# Designing a minibinder for a Calidithermus nucleotide hydrolase

The target is oxidized purine nucleoside triphosphate hydrolase from Calidithermus.

Target sequence: MIVCSDVLLFDRPNGRLGMGRKKRGVEVGKIQGYGGKLAPGETLAQCALRELLEEAGVRAKEQNLWYVAHLTFEFPHKPEWSQVVHVFRLEHWEGEPQETEEMAPVWCDLRALPYQEMWDDARYWMPRVLEGRKVRMRFVYGEDNQTVARAEHEEWPS

Starting binder sequence: MIEKLKKLAKKIKDPKNRKKVEKAIEEYGPAYISVYEQFPEESEEFYIIILKDIMAMVGIPKEELQ

A model of the two together, with the target as the first chain:
């Protein structure tokens, strides 16, 4: 199973969530956070910041990352897509998101996320993260590899 | 963290799988430092989450953990 980091840019003064529209790969056209696969020798936070820099040209400090979600994605009909994603919130960064070869920046209204343009799992977990909750969930995708067949909440240790 | 993960890994049923996971803890365990430090209280449940992630990375079912 692939291990990934992901980061969401919270521009709270303007009521916006910073994500990107994927420009290539299997998720082309989807809006998602900035992120990718953990590389050898890096921490999950280092992975998040490296991917943010590569995909959006944004720099930030590890001390400004907040861990918000542990998401397991199982694809029984495409097992090579199965992954665990570690999601961070970022509220302070340097620069502005720039279009790159991988991503085109999209600012989304925090009160009205474009779920129809995102992966189907996002509607299950994103609202909880927006409420300031830490989320642990497991998703099993259906035969089309596009629709969530099962969504399971898992408790965080308190 | 690494020592706690190794201790929990001893509960893996199959000795061959246990040894594979113990090696994976050495390689991937340090990646979780940035997550580990953000929990207000360390608990066995959090270490089990990390261990299950590492088990999944090396293709060992979570049911192997007793």
């Amino acid at each position: 199973m692939i291990v990934c980091s992901d980061v969401l840019l919270f521009d709270r003064p303007n009521g916006r969530l910073g994500m990107g529209r994927k420009k290539r790969g299997v998720e082309v056209g989807k809006i998602q956070g900035y992120g990718g696969k953990l590389a050898p020798g890096e921490t999950l936070a280092q992975c998040a910041l490296r991917e943010l820099l590569e995909e959006a040209g944004v720099r930030a400090k590890e001390q400004n990352l907040w861990y918000v979600a542990h998401l397991t994605f199982e694809f029984p009909h495409k097992p090579e897509w199965s992954q665990v994603v570690h999601v961070f919130r970022l509220e302070h960064w340097e620069g502005e998101p720039q279009e790159t070869e991988e991503m085109a920046p999209v600012w989304c209204d925090l009160r009205a996320l474009p779920y129809q343009e995102m992966w189907d799992d996002a509607r299950y977990w994103m609202p909880r993260v927006l409420e300031g909750r830490k989320v642990r969930m497991r998703f099993v995708y259906g035969e089309d590899n596009q629709t969530v067949a099962r969504a399971e909440h898992e408790e965080w240790p308190s | 963290m690494i020592e706690k993960l190794k201790k929990l890994a001893k509960k893996i049923k199959d000795p061959k799988n246990r040894k594979k996971v113990e090696k994976a803890i050495e390689e991937y365990g340090p990646a979780y430092i940035s997550v580990y430090e953000q929990f207000p209280e360390e608990s066995e449940e959090f270490y089990i989450i990390i261990l299950k992630d590492i088990m999944a990375m090396v293709g060992i079912p979570k049911e192997e953990l007793q």

All structures and outcomes here are computed predictions, and none has been tested by experiment.

## Along binder helices 2 and 3

Is the binder's Y32->W mutant worse at binding than the starting design, our first baseline?

Prediction: No, it is far better. In helix 2, Y32 rests against the target's L44 and H86. Tryptophan keeps L44, gives up H86 and reaches V3. Its broader ring probably covers these nonpolar side chains more fully. W32 is carried into the baseline.

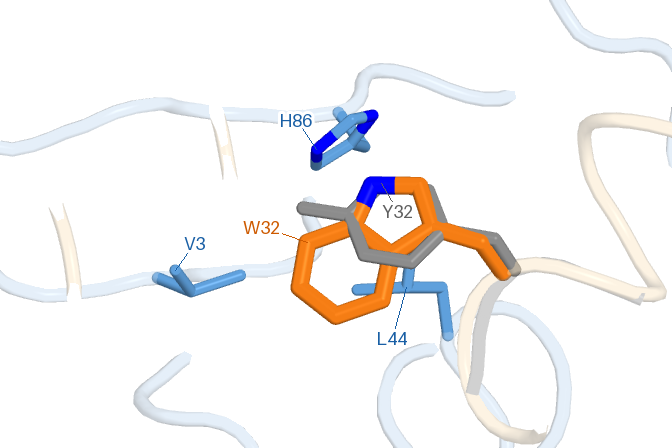
Y32->W with the target's V3, L44 and H86; close-ups show the old side chain in gray, the new in orange and target residues in blue. Dashes in these pictures mark polar contacts in a single prediction; some don't hold up in repeat predictions, and the text doesn't count them.

Does I49->L, in helix 3, increase binding, decrease it or leave it unchanged?

Prediction: Binding decreases. I49 touches the target's H70, R136, W156 and P157. Leucine holds only H70 and R136, and the binder's F46 also loses W156. The two side chains are the same size but branch at different carbons, so shape seems to matter here. I49 stays.

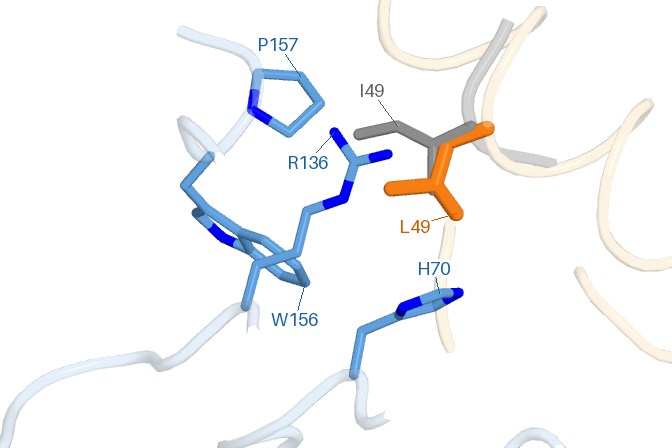
I49->L with the target's H70, R136, W156 and P157.

True or false: the A56->L mutant would outperform the baseline.

Prediction: False, it would underperform. A56, in helix 3, lies against the target's M1 and shares a backbone-to-backbone hydrogen bond with it. Leucine does the same, so the contacts leave the decline unexplained. The added bulk finds no new partner, and alanine stays.

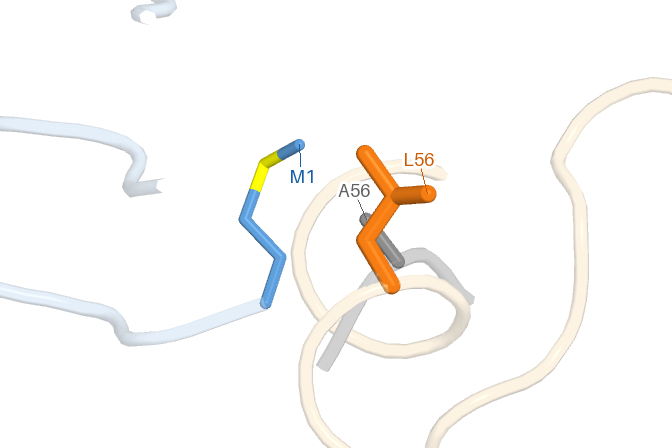
A56->L with the target's M1.

After Y36->L, does the binder hold the target more or less tightly?

Prediction: More tightly. Neither residue at this helix 2 position makes steady contact with the target, but other contacts shift. The binder's W32 gains a hydrogen bond to the target's H86, binder V35 meets target F88, and binder F39 meets target P157. Meanwhile, the binder's F46 and I49 lose the target's W156.

The benefit is presumably indirect, with the smaller side chain letting the helices settle differently. L36 joins W32 in the baseline.

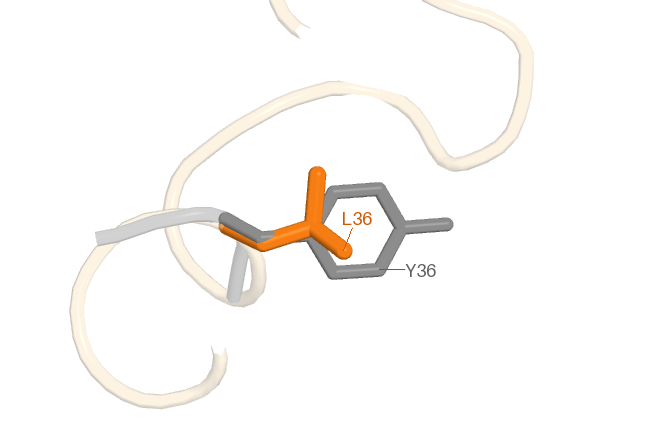
Y36->L, with no target residue near enough to be drawn.

## Helix 2 beside the target's L38 loop

Might the A31->Q mutant be expected to bind more poorly?

Prediction: Yes, much more poorly. A31 sits against the target's L38, and its backbone hydrogen-bonds to that of target L44. Glutamine preserves both interactions, touches the target's E42 and adds hydrogen bonds to the backbone of target A39 and E42.

Elsewhere, however, the binder's W32 loses its hold on target H86, hydrogen bond included, and binder F39 loses target P157. Accommodating the longer side chain may shift the helix at a cost the new bonds cannot repay. A31 stays.

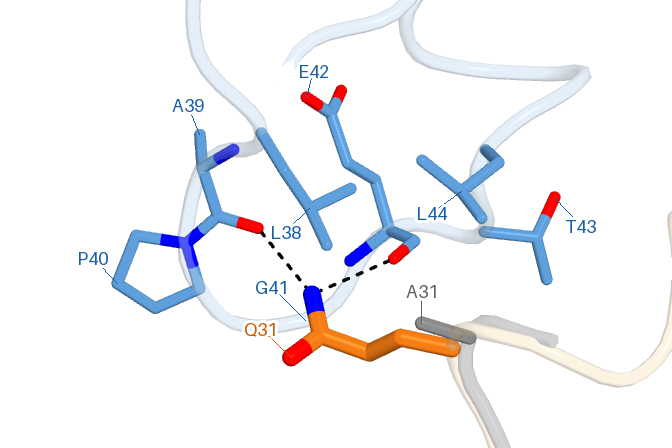
A31->Q with the target's stretch from L38 to L44.

Is the nonpolar A31->I mutant a weaker binder than the baseline?

Prediction: Yes, far weaker. No reliable bound arrangement emerges, so there are no new contacts to compare. Isoleucine branches right beside the backbone and plausibly crowds the spot where alanine approaches the target's L38 and L44. The baseline keeps alanine.

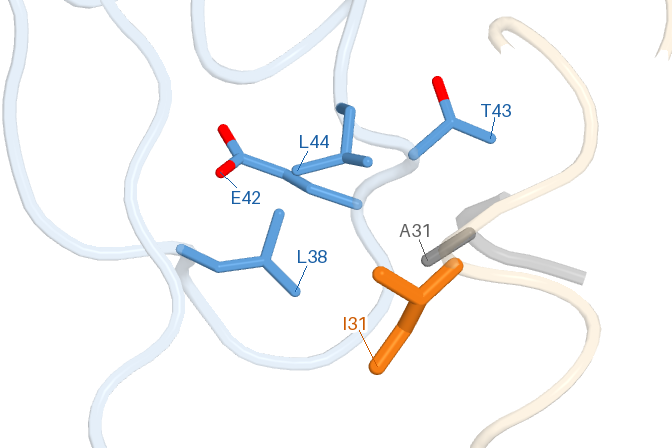
A31->I with the target's L38, E42, T43 and L44.

How should we classify binding after the smaller A31->V substitution: increased, decreased or unchanged?

Prediction: Greatly decreased. Again the binder cannot be placed with confidence. Valine adds just two methyl groups to alanine, which suggests very little spare room, although its weaker preference for helices could also contribute. The substitution is dropped.

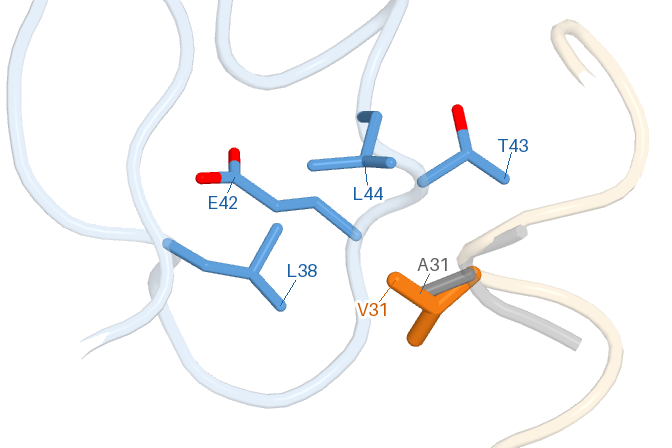
A31->V with the target's L38, E42, T43 and L44.

## The binding face of helix 3

True or false: the I49->V mutant would bind better than the baseline.

Prediction: False, it would bind worse. I49 now touches the target's H70, R136 and P157, and the shorter valine misses P157. The binder's V35, F39 and P40 also lose the target's F88, P157 and S158, respectively, while binder F39 gains target K134 and binder F46 regains target W156.

Since leucine also misses P157, reaching that proline may take both the length and the branching of isoleucine. I49 stays.

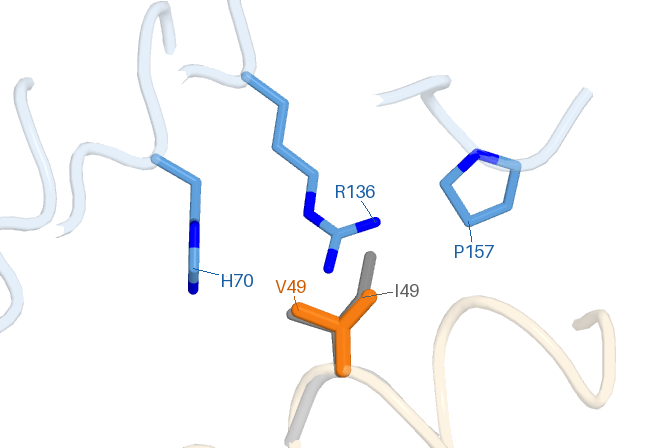
I49->V with the target's H70, R136 and P157.

Does F46->Y make the binder's grip stronger or weaker?

Prediction: Weaker. F46 lies against the target's Y67 and P157. Tyrosine keeps P157 but trades Y67 for W156. The binder's F39 moves from target P157 to K134, binder P40 leaves target S158, and binder W32 loses its hydrogen bond to target H86. The added hydroxyl makes no hydrogen bond to the target and may simply displace the ring. The baseline is unchanged.

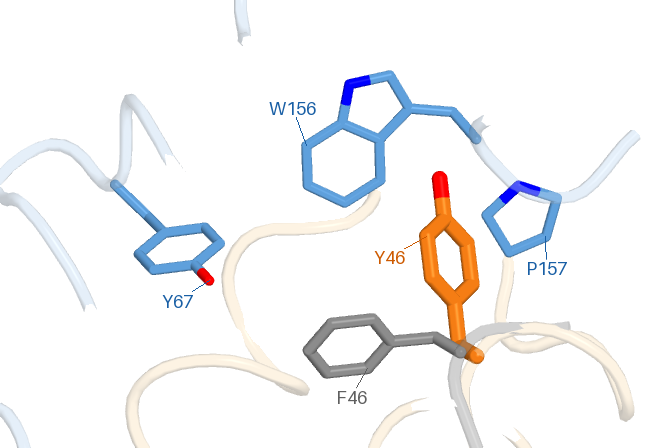
F46->Y with the target's Y67, W156 and P157.

Should we expect poorer binding from D53->E?

Prediction: Yes, far poorer. D53 hydrogen-bonds to the target's H70 and H86 and nestles against H70 and V84, all on strands. Glutamate retains these interactions and the negative charge.

The differences lie elsewhere. Binder W32 loses its hydrogen bond to target H86, and binder V35 and F39 lose target F88 and P157, although binder F39 and F46 gain target K134 and W156. Fitting a longer side chain against the same histidines probably nudges the binder out of position. D53 stays.

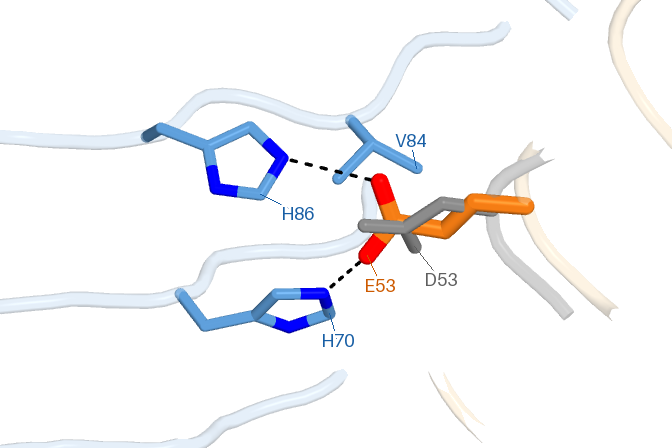
D53->E with the target's H70, V84 and H86.

Is the M57->I mutant worse at binding than the baseline?

Prediction: Yes, far worse. Both side chains touch the target's V3. With isoleucine, though, binder W32 loses its hydrogen bond to target H86, binder P40 loses target S158, and binder F46 loses target Y67. Slender, flexible methionine may fit where a branched side chain forces adjustments. M57 stays.

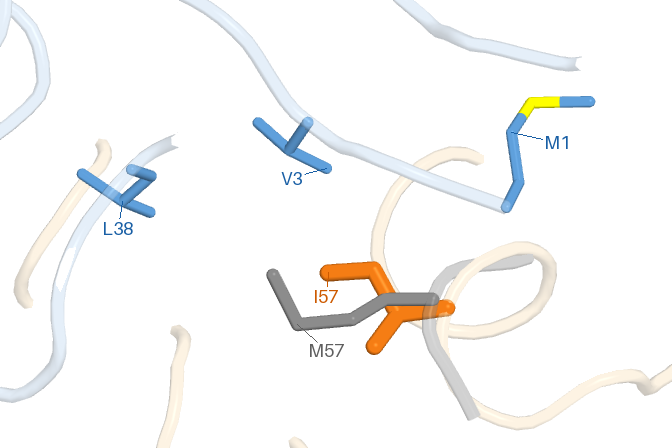
M57->I with the target's M1, V3 and L38.

Does M57->A raise binding, lower it or leave it alone?

Prediction: It lowers binding sharply. The modelled complex is too uncertain for its contacts to be read. Alanine is probably too short to replace methionine against the target's V3. Taken with isoleucine, this suggests a need for both reach and flexibility, and the baseline keeps methionine.

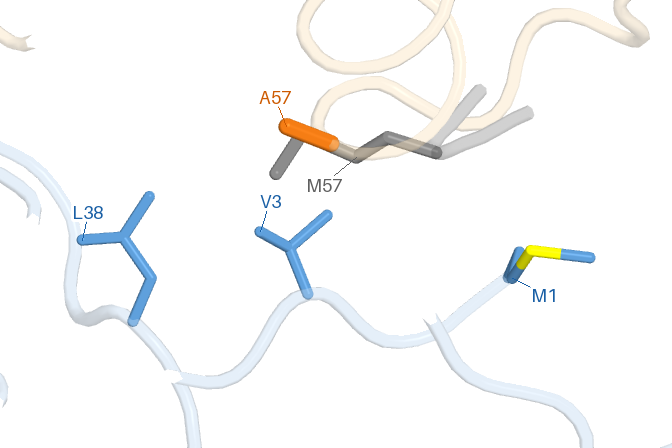
M57->A with the target's M1, V3 and L38.

## The target's loops on either flank

True or false: the A31->M mutant, back in helix 2, would outperform the baseline.

Prediction: False, it would fall far short. Methionine keeps alanine's contact with target L38 and its backbone bond to target L44, and extends to the target's P40. But binder W32 and D53 lose close contact with target H86 and H70, respectively, and the binder's own P40 leaves target S158.

Polar, branched and flexible replacements have all fared badly here, which points to size as the shared problem. A31 stays.

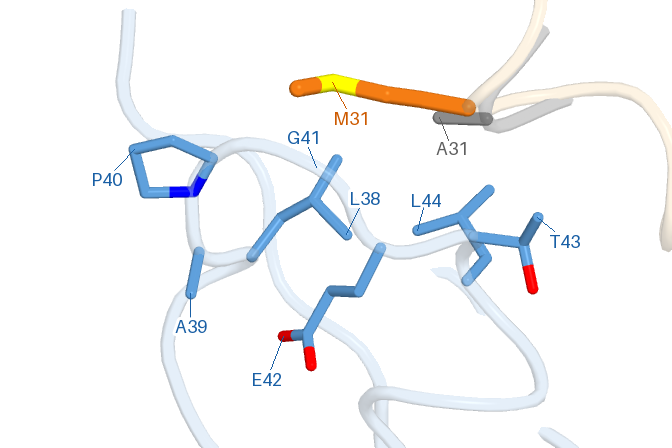
A31->M with the target's stretch from L38 to L44.

After F46->W, is the target bound more or less tightly?

Prediction: More tightly. Tryptophan keeps phenylalanine's contacts with the target's Y67 and P157, adds W156 and hydrogen-bonds to the backbone of P157. The binder's S34 also gains a hydrogen bond to target T43 and contact with target L44. In exchange, binder V35 loses target L44 and F88, and binder F39 loses target P157.

Tyrosine reaches W156 too, so that contact alone is unlikely to explain the gain. The indole's advantage seems to be spanning Y67 and the target's C-terminal loop while donating a hydrogen bond. W46 joins W32 and L36 in the baseline.

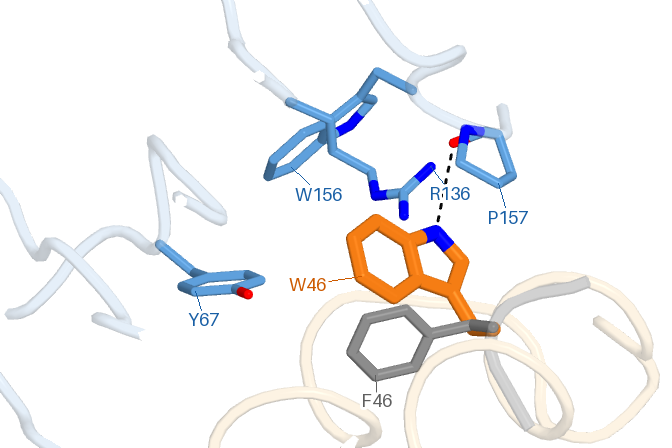
F46->W with the target's Y67, R136, W156 and P157.

Might the neighbouring E45->V substitution be expected to weaken binding?

Prediction: Yes, weaker binding is expected. Glutamate and valine both touch the target's P157, and the only contact lost is between binder S34 and target L44. That offers little explanation, though valine is generally less suited to a helix and to contact with water. E45 stays.

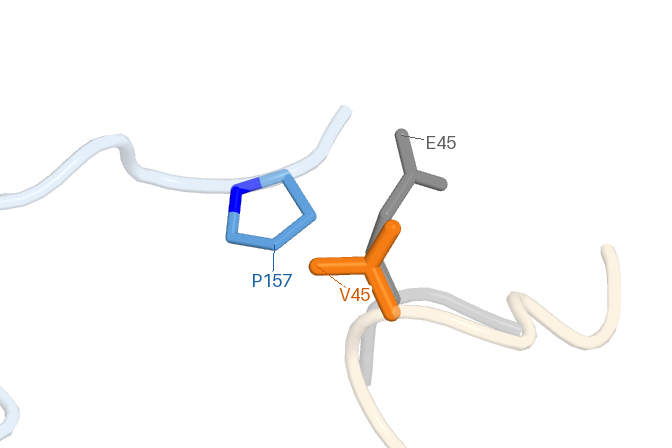
E45->V with the target's P157.

## Helix 3 against the target's strands

Is the D53->N mutant a poorer binder than the baseline?

Prediction: Yes, much poorer. Asparagine still touches the target's V84 and hydrogen-bonds to H70, but it loses aspartate's bond to H86 and its snug fit against H70. The binder's S34 also loses target T43 and L44.

An amide has about the same size as a carboxylate, but it is neutral and replaces an accepting oxygen with a donor. Together with glutamate, this suggests that the histidines favor a side chain both short and acidic. D53 stays.

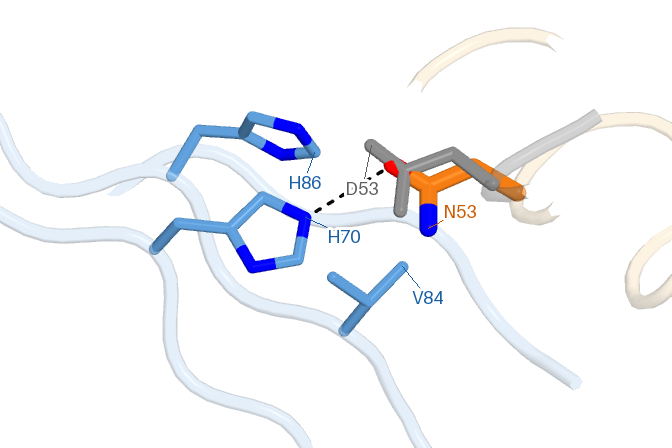
D53->N with the target's H70, V84 and H86.

With W46 now present, does M57->I increase binding, decrease it or leave it unchanged?

Prediction: Binding decreases. Isoleucine again preserves methionine's contact with the target's V3, while binder S34 loses its hydrogen bond to target T43 and its contact with target L44. In both backgrounds the losses appear away from the substitution, consistent with a poorer fit that shifts the binder. M57 stays.

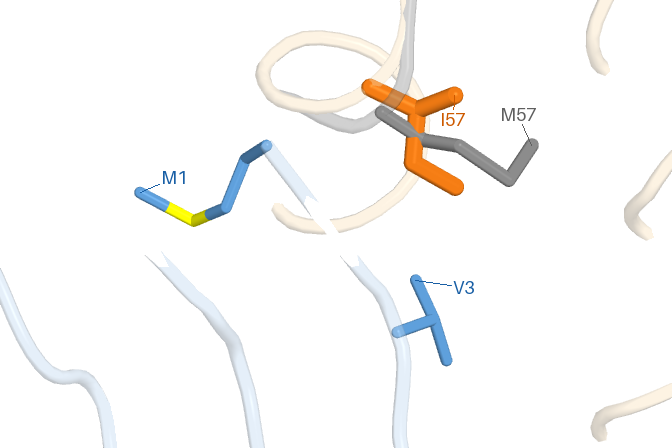
M57->I with the target's M1 and V3.

## What this target wants from a binder

The best design carries Y32->W, Y36->L and F46->W. It is predicted to bind far better than the starting design, and its interface is modelled with confidence.

Final binder sequence: MIEKLKKLAKKIKDPKNRKKVEKAIEEYGPAWISVLEQFPEESEEWYIIILKDIMAMVGIPKEELQ

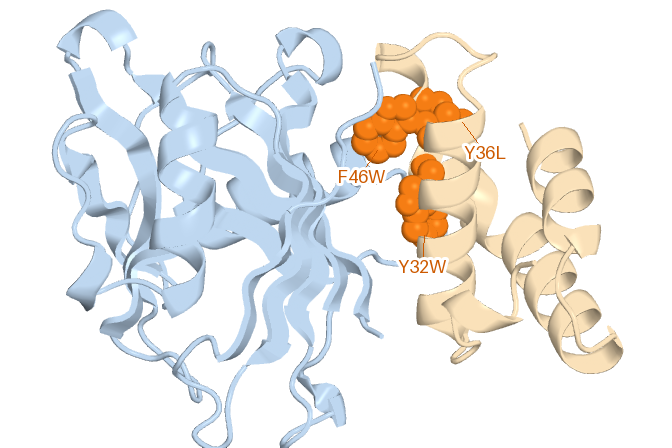
The whole final complex, with the target in pale blue, the binder in pale orange and the side chains that differ from the start as orange spheres.

The predictions favor tryptophan at two binder positions. W32 covers the target's V3, L44 and H86 and hydrogen-bonds to H86, while W46 spans the target's Y67, W156 and P157 and bonds to the P157 backbone. At binder position 36, which has no steady target contact, they prefer leucine to tyrosine.

Elsewhere they favor the original side chains: a small A31 beside target L38 and L44, a short, acidic D53 at target H70 and H86, and a long, flexible M57 against target V3. They also prefer I49 for reaching target P157, A56 beside target M1, and E45 over valine. The binder's S34, V35, Q38 and F39 contribute contacts around the target's A45, Y67 and W156, but no alternatives are tried there.

Above all, the predictions argue against enlarging A31, lengthening or neutralizing D53, and shortening or branching M57. They also disfavor leucine at 56, tyrosine at 46, and leucine or valine at 49. A substitution can keep or even add local contacts and still lower predicted binding, so each is best judged across the whole interface.